The starting design is a 67-residue minibinder with three helices, and the calculation cannot say with confidence how it sits on its target, the UPF0102 protein G4N95_04805 from Chloroflexota. Every structure and outcome here is computed, and none is measured in an experiment.

Target sequence: MVKTNRQKFGYWGEGVAGEYLIKKGYIILDRNVRTPYGEIDLIAQEANVKSSGLLIFVEVKTRKTNTYGFPEDAITAQKREHMISSAEFYLQEHANFSGDWRIDVISIRKVKESKSLEIIHFENAVSE

Starting design: NNEEFVAGVYLLAAFLFDDPEARREKAAIYGEKARRARDREEYSTVIGALIEAYQEHVREEERRARQ

Predicted structure:
Amino acid sequence: MVKTNRQKFGYWGEGVAGEYLIKKGYIILDRNVRTPYGEIDLIAQEANVKSSGLLIFVEVKTRKTNTYGFPEDAITAQKREHMISSAEFYLQEHANFSGDWRIDVISIRKVKESKSLEIIHFENAVSE
Amino acid sequence: NNEEFVAGVYLLAAFLFDDPEARREKAAIYGEKARRARDREEYSTVIGALIEAYQEHVREEERRARQ
């Protein structure tokens, strides 16, 4: 029983974003992680970065049509707080990660005229 | 669960392909692959393959348009 469009889009959107990140040289550490503050879509780390300890928490957004760009669909202050709290909760539960971290957004849309799939990766899109 | 994987493939095919025949064909092919996926990693691979099929479809359309 599928309850919401978000749940359905989340499954394929997470897959699209995951493959994008893998092709860009990331390792996917976790997917669809539940926390008391919300769900984290993807958690990744760059595979071949020399001294990297950077952990990336990823929010995936999908749009059928896009008449305005990110950040006109800007994340609300409450959602930003939930995303930060979720990331911090994960770090507390996985103390073996001691490096830097950030929150990224991956936006997925189909460009109307060209029919191309557009994936835009906004690095460090959510900060305090 | 695999029912959600299959639904995800059908939704992605509908998201990507405007041509109803291509949409149905690709959804059926990759939906069956998703049905057999053992975990989210295999499902993610099926999603990646569907995207590659779409990109090839677009390249084919562009070649035909240029003649």

Each mutant is made from, and compared with, the best design so far, called the reference. All changes are in the binder.

## Mutant 1: Thr45 and Ile51

What follows from histidine in place of Thr45 and phenylalanine in place of Ile51, two third-helix residues with no reliable contacts?

Prediction: The mutant is a poorer predicted binder. Its placement is also uncertain, so contacts offer no explanation, and neither change can be singled out.

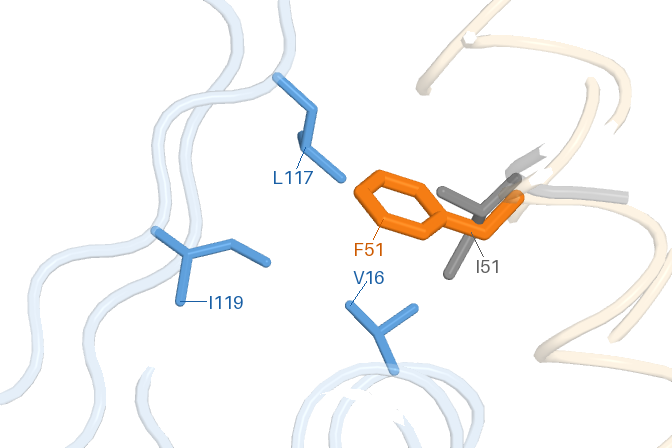
Phenylalanine (new, orange) in place of Ile51 (old, gray), with target Val16, Leu117 and Ile119 in blue. Only one of the repeated predictions is pictured each time, with dashes for its possible hydrogen bonds; a bond that most other predictions lack is treated as absent in the text.

## Mutant 2: Asp18

Binder Asp18 lies in a loop, its partners unknown. How does phenylalanine in its place fare?

Prediction: The calculation disfavors it. No dependable binding position emerges to suggest why.

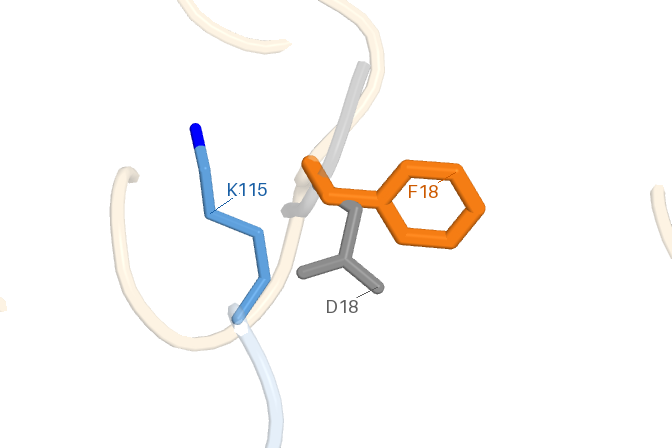
Phenylalanine in place of Asp18, with target Lys115 and the old binder laid onto the new pose.

## Mutant 3: Tyr43

What about threonine in place of Tyr43, whose contacts from the third helix are likewise undefined?

Prediction: Predicted affinity decreases. The docking remains unresolved, leaving the cause open.

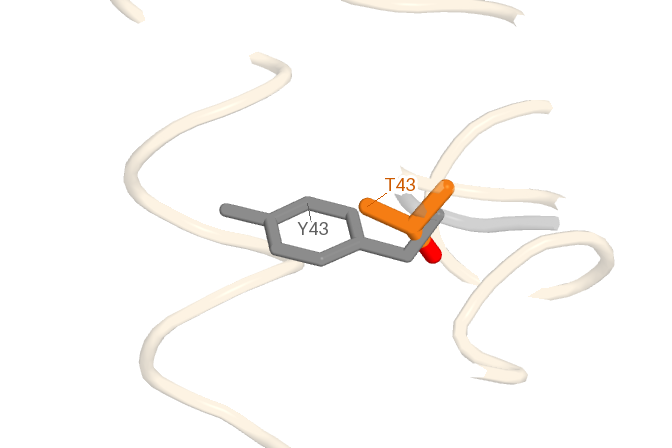
Threonine in place of Tyr43, with the old binder laid onto the new pose and no target residue near enough to draw.

## Mutant 4: Leu12

Binder Leu12, in the first helix, has no established partners. What does phenylalanine in its place do?

Prediction: The mutant is predicted to bind more tightly and becomes the reference. It now docks confidently, with Phe12 against target Trp12 and Val16. The ring probably fills this hydrophobic patch better than leucine does.

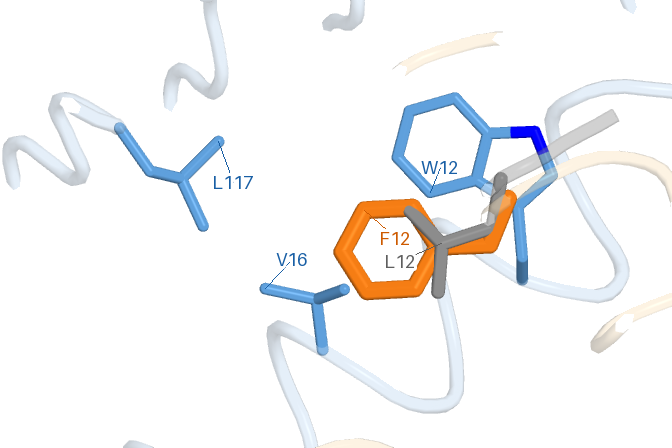
Phenylalanine in place of Leu12, with target Trp12, Val16 and Leu117.

## Mutant 5: Gly8

What is the effect of tryptophan in place of Gly8, which grazes target Trp12 from the first helix?

Prediction: The change is predicted to be strongly deleterious, and the docking becomes uncertain. Glycine, having no side chain, may allow a close approach that a bulky ring obstructs.

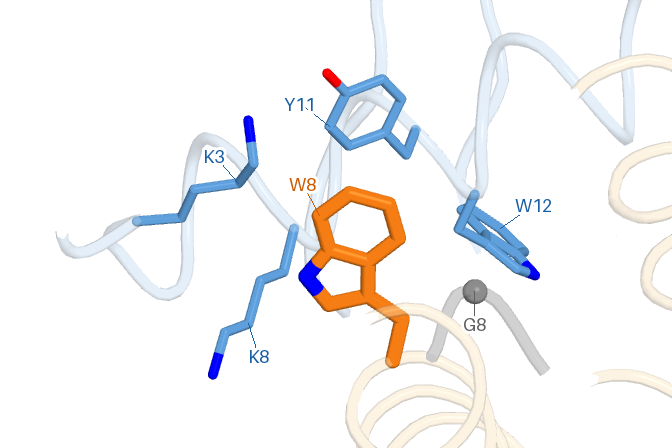
Tryptophan in place of Gly8, with target Lys3, Lys8, Tyr11 and Trp12.

## Mutant 6: Phe12

Binder Phe12 rests against target Trp12 and Val16. How does tryptophan in its place compare?

Prediction: Predicted affinity decreases sharply, and the binder loses its defined position. Since phenylalanine outranks both leucine and tryptophan, fit seems to matter more here than sheer size.

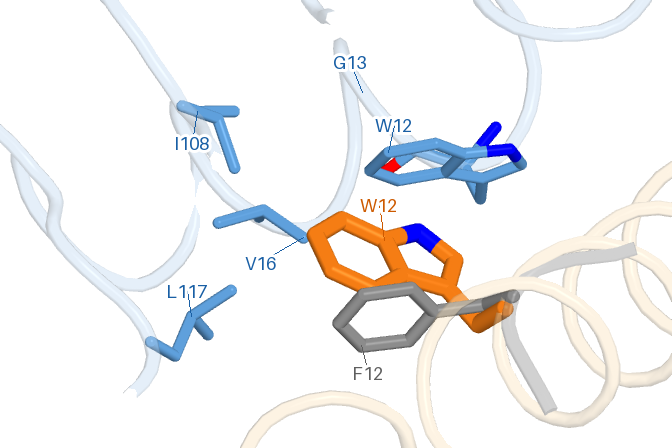
Tryptophan in place of Phe12, laid onto the reference pose, with target Trp12, Val16, Ile108 and Leu117.

## Mutant 7: Asp18

In the reference, binder Asp18 forms a salt bridge with target Lys110. What happens with valine in its place?

Prediction: This is a far poorer predicted binder, with no reliable placement. Valine cannot pair with the lysine's positive charge, which plausibly accounts for the loss.

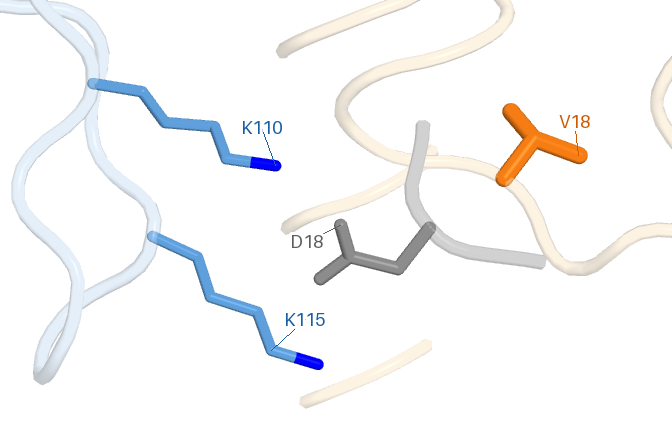
Valine in place of Asp18, laid onto the reference pose, with target Lys110 and Lys115.

## Mutant 8: Leu11 and Arg40

Binder Leu11, in the first helix, brushes target Lys8 and Trp12, while binder Arg40, in the third, lies against target Arg31. What does glutamate in place of each do?

Prediction: The pair is predicted to be beneficial, and both changes are kept. Glu40 lies against target Arg31 and forms a salt bridge with it, Glu11 skims target Phe9, Gly10 and Trp12, and binder Tyr43 gains a hydrogen bond to the backbone of target Tyr11. Turning charge repulsion into attraction is a plausible reason, although neither change is tested alone.

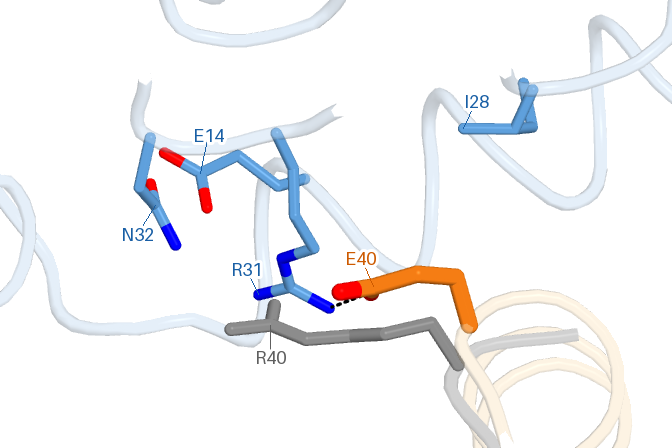
Glutamate in place of Arg40, with target Glu14, Ile28, Arg31 and Asn32.

## Mutant 9: Ile47

What comes of leucine in place of Ile47, which meets target Gly15 and Val16 from the third helix?

Prediction: Predicted affinity increases greatly, making this the reference. Leu47 keeps both contacts and also reaches target Trp12. Binder Phe15 gains contact with target Arg63 and Lys64, and its backbone hydrogen bond moves from target Lys110 to Lys64. Binder Glu4 loses a hydrogen bond to target Tyr11, and binder Glu41 leaves target Ile22. Leucine branches farther from the backbone than isoleucine, which may let the helices seat better.

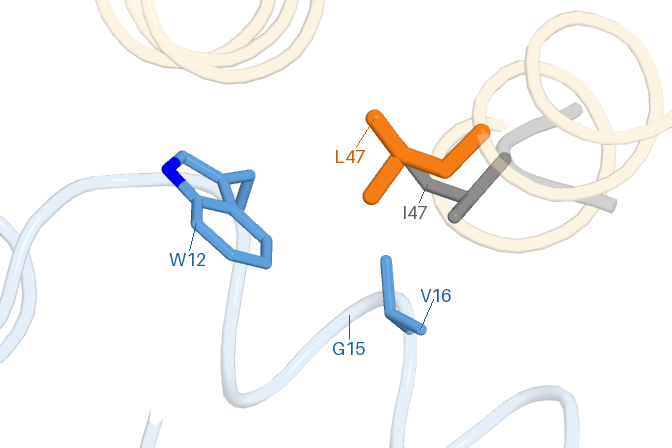
Leucine in place of Ile47, with target Trp12, Gly15 and Val16.

## Mutant 10: Gly8 and Tyr54

Binder Gly8 lightly contacts target Tyr11 and Trp12. Binder Tyr54, in the third helix, leans on target Lys115 and hydrogen-bonds to its backbone. What follows from methionine in place of Gly8 and glutamine in place of Tyr54?

Prediction: The calculation strongly disfavors the pair and no longer places the binder confidently. Crowding at position 8, loss of the tyrosine's contacts, or both could be responsible.

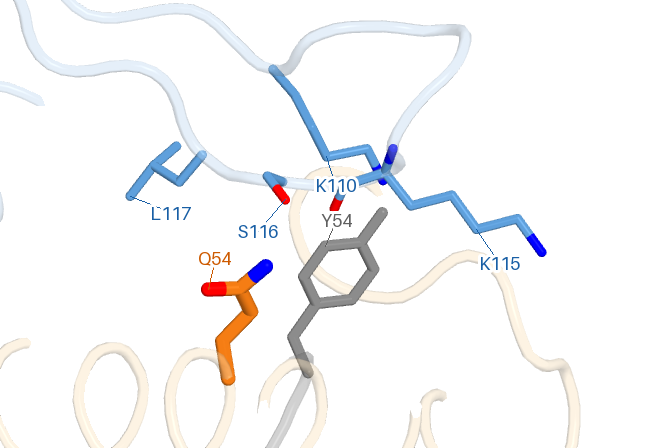
Glutamine in place of Tyr54, with target Lys110, Lys115, Ser116 and Leu117.

## Mutant 11: Gly8

What does methionine in place of Gly8, beside target Tyr11 and Trp12, do by itself?

Prediction: The mutant is predicted to bind much more weakly. Met8 presses against target Phe9 and Trp12, but the binder shifts. Its Phe15 leaves target Arg63 and trades the backbone hydrogen bond to target Lys64 for one to Lys110, and its Glu40 no longer lies against target Arg31. As with tryptophan, bulk here appears to disturb the wider interface.

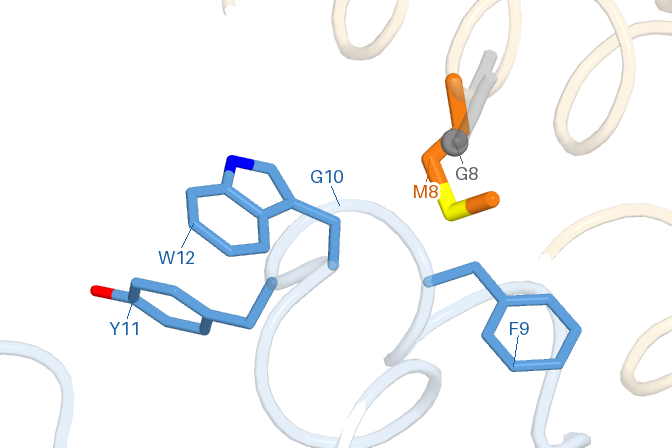
Methionine in place of Gly8, with target Phe9, Gly10, Tyr11 and Trp12.

## Mutant 12: Lys26 and Tyr43

Binder Lys26, in the second helix, has no consistent target contact, and binder Tyr43 just reaches target Tyr11 and Trp12. How do phenylalanine in place of Lys26 and leucine in place of Tyr43 fare?

Prediction: Together they are predicted to be deleterious. Phe26 finds no steady partner, Leu43 and binder Glu40 settle against target Tyr11, and the backbone of binder Phe15 loses its hydrogen bond to target Lys64. The interface may be subtly rearranged, but the cost cannot be assigned to either change.

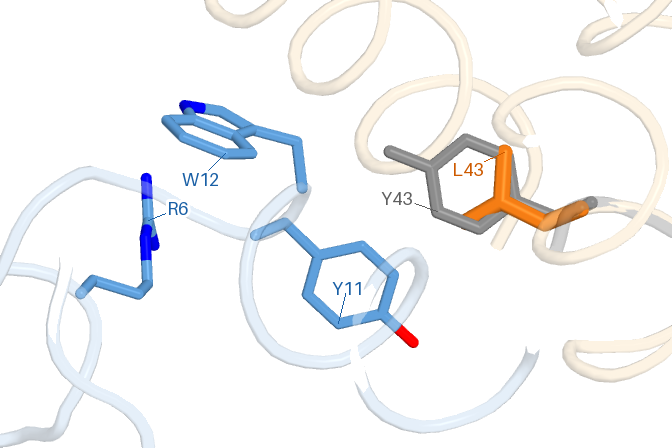
Leucine in place of Tyr43, with target Arg6, Tyr11 and Trp12.

## Mutant 13: Glu11

What happens with glutamine in place of Glu11, which now rests on target Tyr11?

Prediction: The change is predicted to be neutral and is not kept. Gln11 grazes target Lys8, Phe9 and Trp12, binder Phe5 meets target Tyr11, and binder Glu40 loses its salt bridge to target Arg31. A negative charge at position 11 seems dispensable.

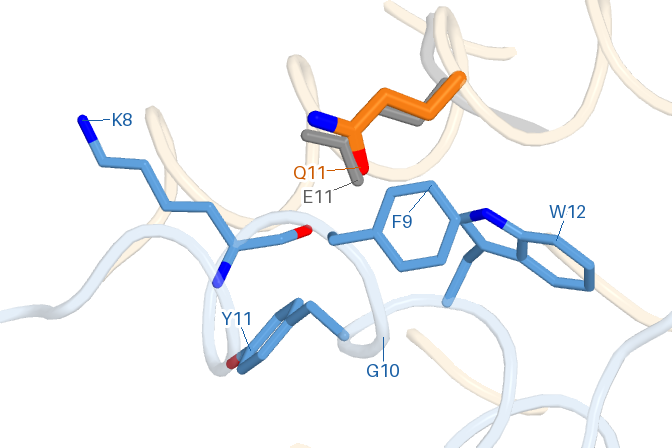
Glutamine in place of Glu11, with target residues Lys8 through Trp12.

## Mutant 14: Phe15 and Val58

Binder Phe15, in the first helix, nestles among target Trp12, Arg63, Lys64, Arg109 and Lys110, its backbone hydrogen-bonded to Lys64. Binder Val58, in the third, contacts target Lys115. What do aspartate in place of Phe15 and tryptophan in place of Val58 do?

Prediction: They give a much poorer predicted binder whose position is uncertain. Losing a well-surrounded ring is a likely cause, though the bulky tryptophan may contribute.

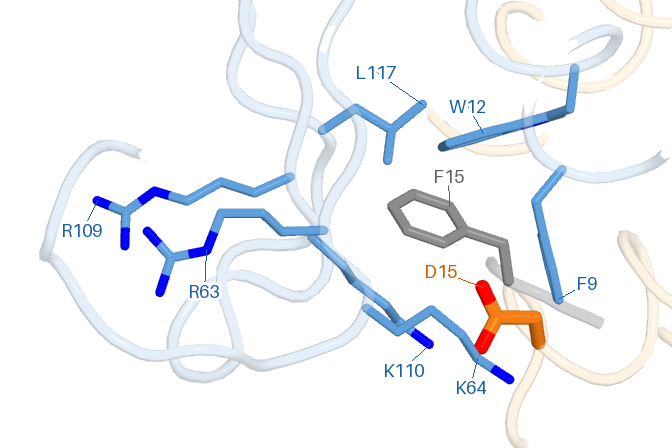
Aspartate in place of Phe15, with target residues including Trp12, Arg63, Lys64 and Lys110.

## Mutant 15: Glu4

What is the effect of serine in place of Glu4, which brushes target Thr4 and Gln7 from the first helix?

Prediction: Predicted affinity is about unchanged, and the reference stands. Ser4 skims target Tyr11, binder Glu40 nears the like charge of target Glu14, and binder Phe15 loses its backbone hydrogen bond to target Lys64. Position 4 is probably too peripheral to matter much.

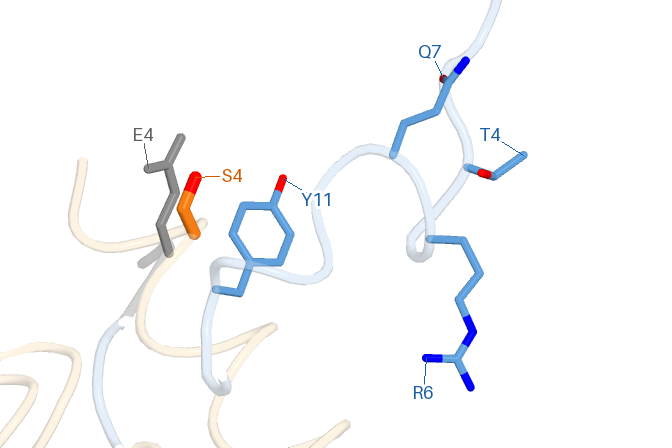
Serine in place of Glu4, with target Thr4, Arg6, Gln7 and Tyr11.

## Mutant 16: Ser44

Binder Ser44, in the third helix, sits against target Gly15 and Glu19 and hydrogen-bonds to the backbone of that glycine. How does glycine in place of Ser44 compare?

Prediction: The calculation favors this mutant, which becomes the reference. Gly44 touches the same residues only lightly, binder Glu41 regains target Ile22, and binder Glu40 loses its salt bridge to target Arg31. Removing the side chain may let the helices nest more comfortably, outweighing the lost hydrogen bond.

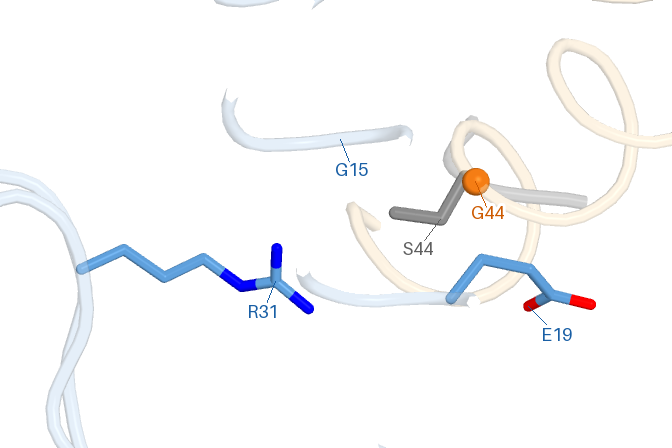
Glycine in place of Ser44, with target Gly15, Glu19 and Arg31.

## Mutant 17: Phe15 and Glu41

Binder Phe15 contacts target Trp12, Arg63, Lys64 and Lys110, and binder Glu41 meets target Ile22 from the third helix. What comes of glutamate in place of Phe15 and alanine in place of Glu41?

Prediction: The pair is predicted to be highly deleterious, leaving no dependable docking. Nearby positive charges may not compensate for exchanging a ring for an acid, although the alanine's share is unknown.

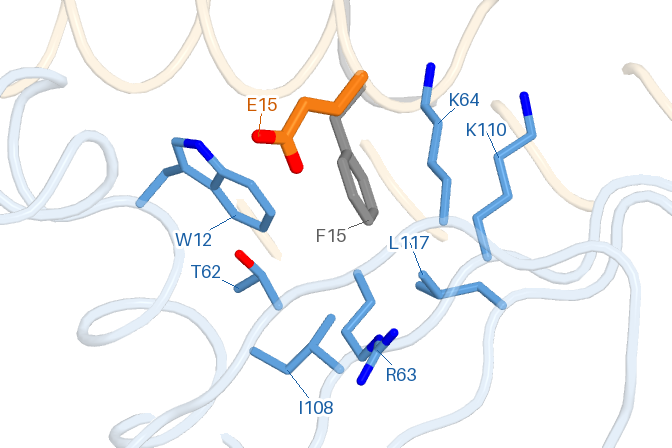
Glutamate in place of Phe15, laid onto the reference pose, with target Trp12, Arg63, Lys64 and Lys110.

## Mutant 18: Phe15

What does lysine in place of Phe15, amid target Trp12, Arg63, Lys64 and Lys110, do alone?

Prediction: The mutant is predicted to bind far more weakly and cannot be placed reliably. Replacing Phe15 is thus enough for a large loss. Lysine probably both sacrifices the ring's packing and repels the target's basic residues.

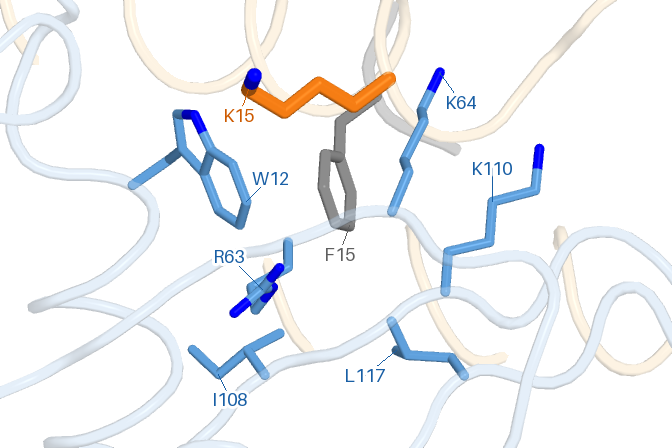
Lysine in place of Phe15, laid onto the reference pose, with target Trp12, Arg63, Lys64 and Lys110.

## The best design and what the predictions favor

Mutant 16 ranks highest. It is a far better predicted binder than the start, with a confidently modelled interface, and carries the changes to Glu11, Phe12, Glu40, Gly44 and Leu47.

Final design: NNEEFVAGVYEFAAFLFDDPEARREKAAIYGEKARRARDEEEYGTVLGALIEAYQEHVREEERRARQ

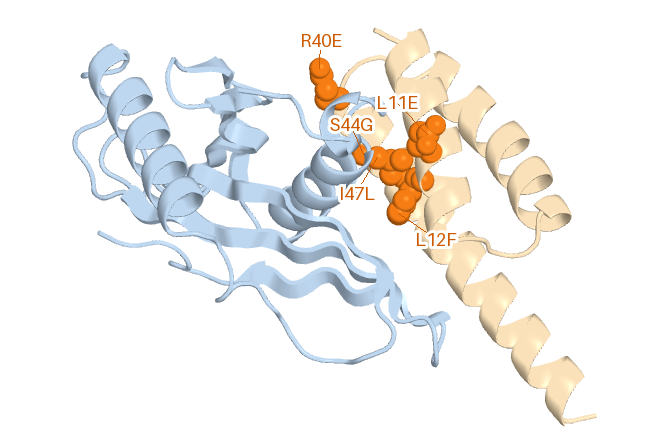
The final complex, with the target pale blue, the binder pale orange and side chains that differ from the start as orange spheres.

The predictions favor a closely fitted hydrophobic center around target Trp12 and Val16, supplied by phenylalanine at binder position 12 and leucine at 47. Binder Phe15 extends it from target Trp12 toward Arg63, Lys64 and Lys110. Glycine is favored at binder positions 8 and 44, where room appears limited.

Around this center, they favor binder Asp18 paired with target Lys110 and, less certainly, glutamate over arginine at binder position 40, facing target Arg31. In the final model, binder Leu16 and Ile51 cover target Leu117, binder Tyr43 hydrogen-bonds to the backbone of target Gly10, and binder Tyr54, Val58 and Glu61 engage target Lys115, though these contacts' separate contributions are not established. Binder positions 4 and 11 tolerate the polar alternatives tried.

The predictions argue against bulk at binder position 8, tryptophan at 12, a charged residue at 15 and a hydrophobic one at 18.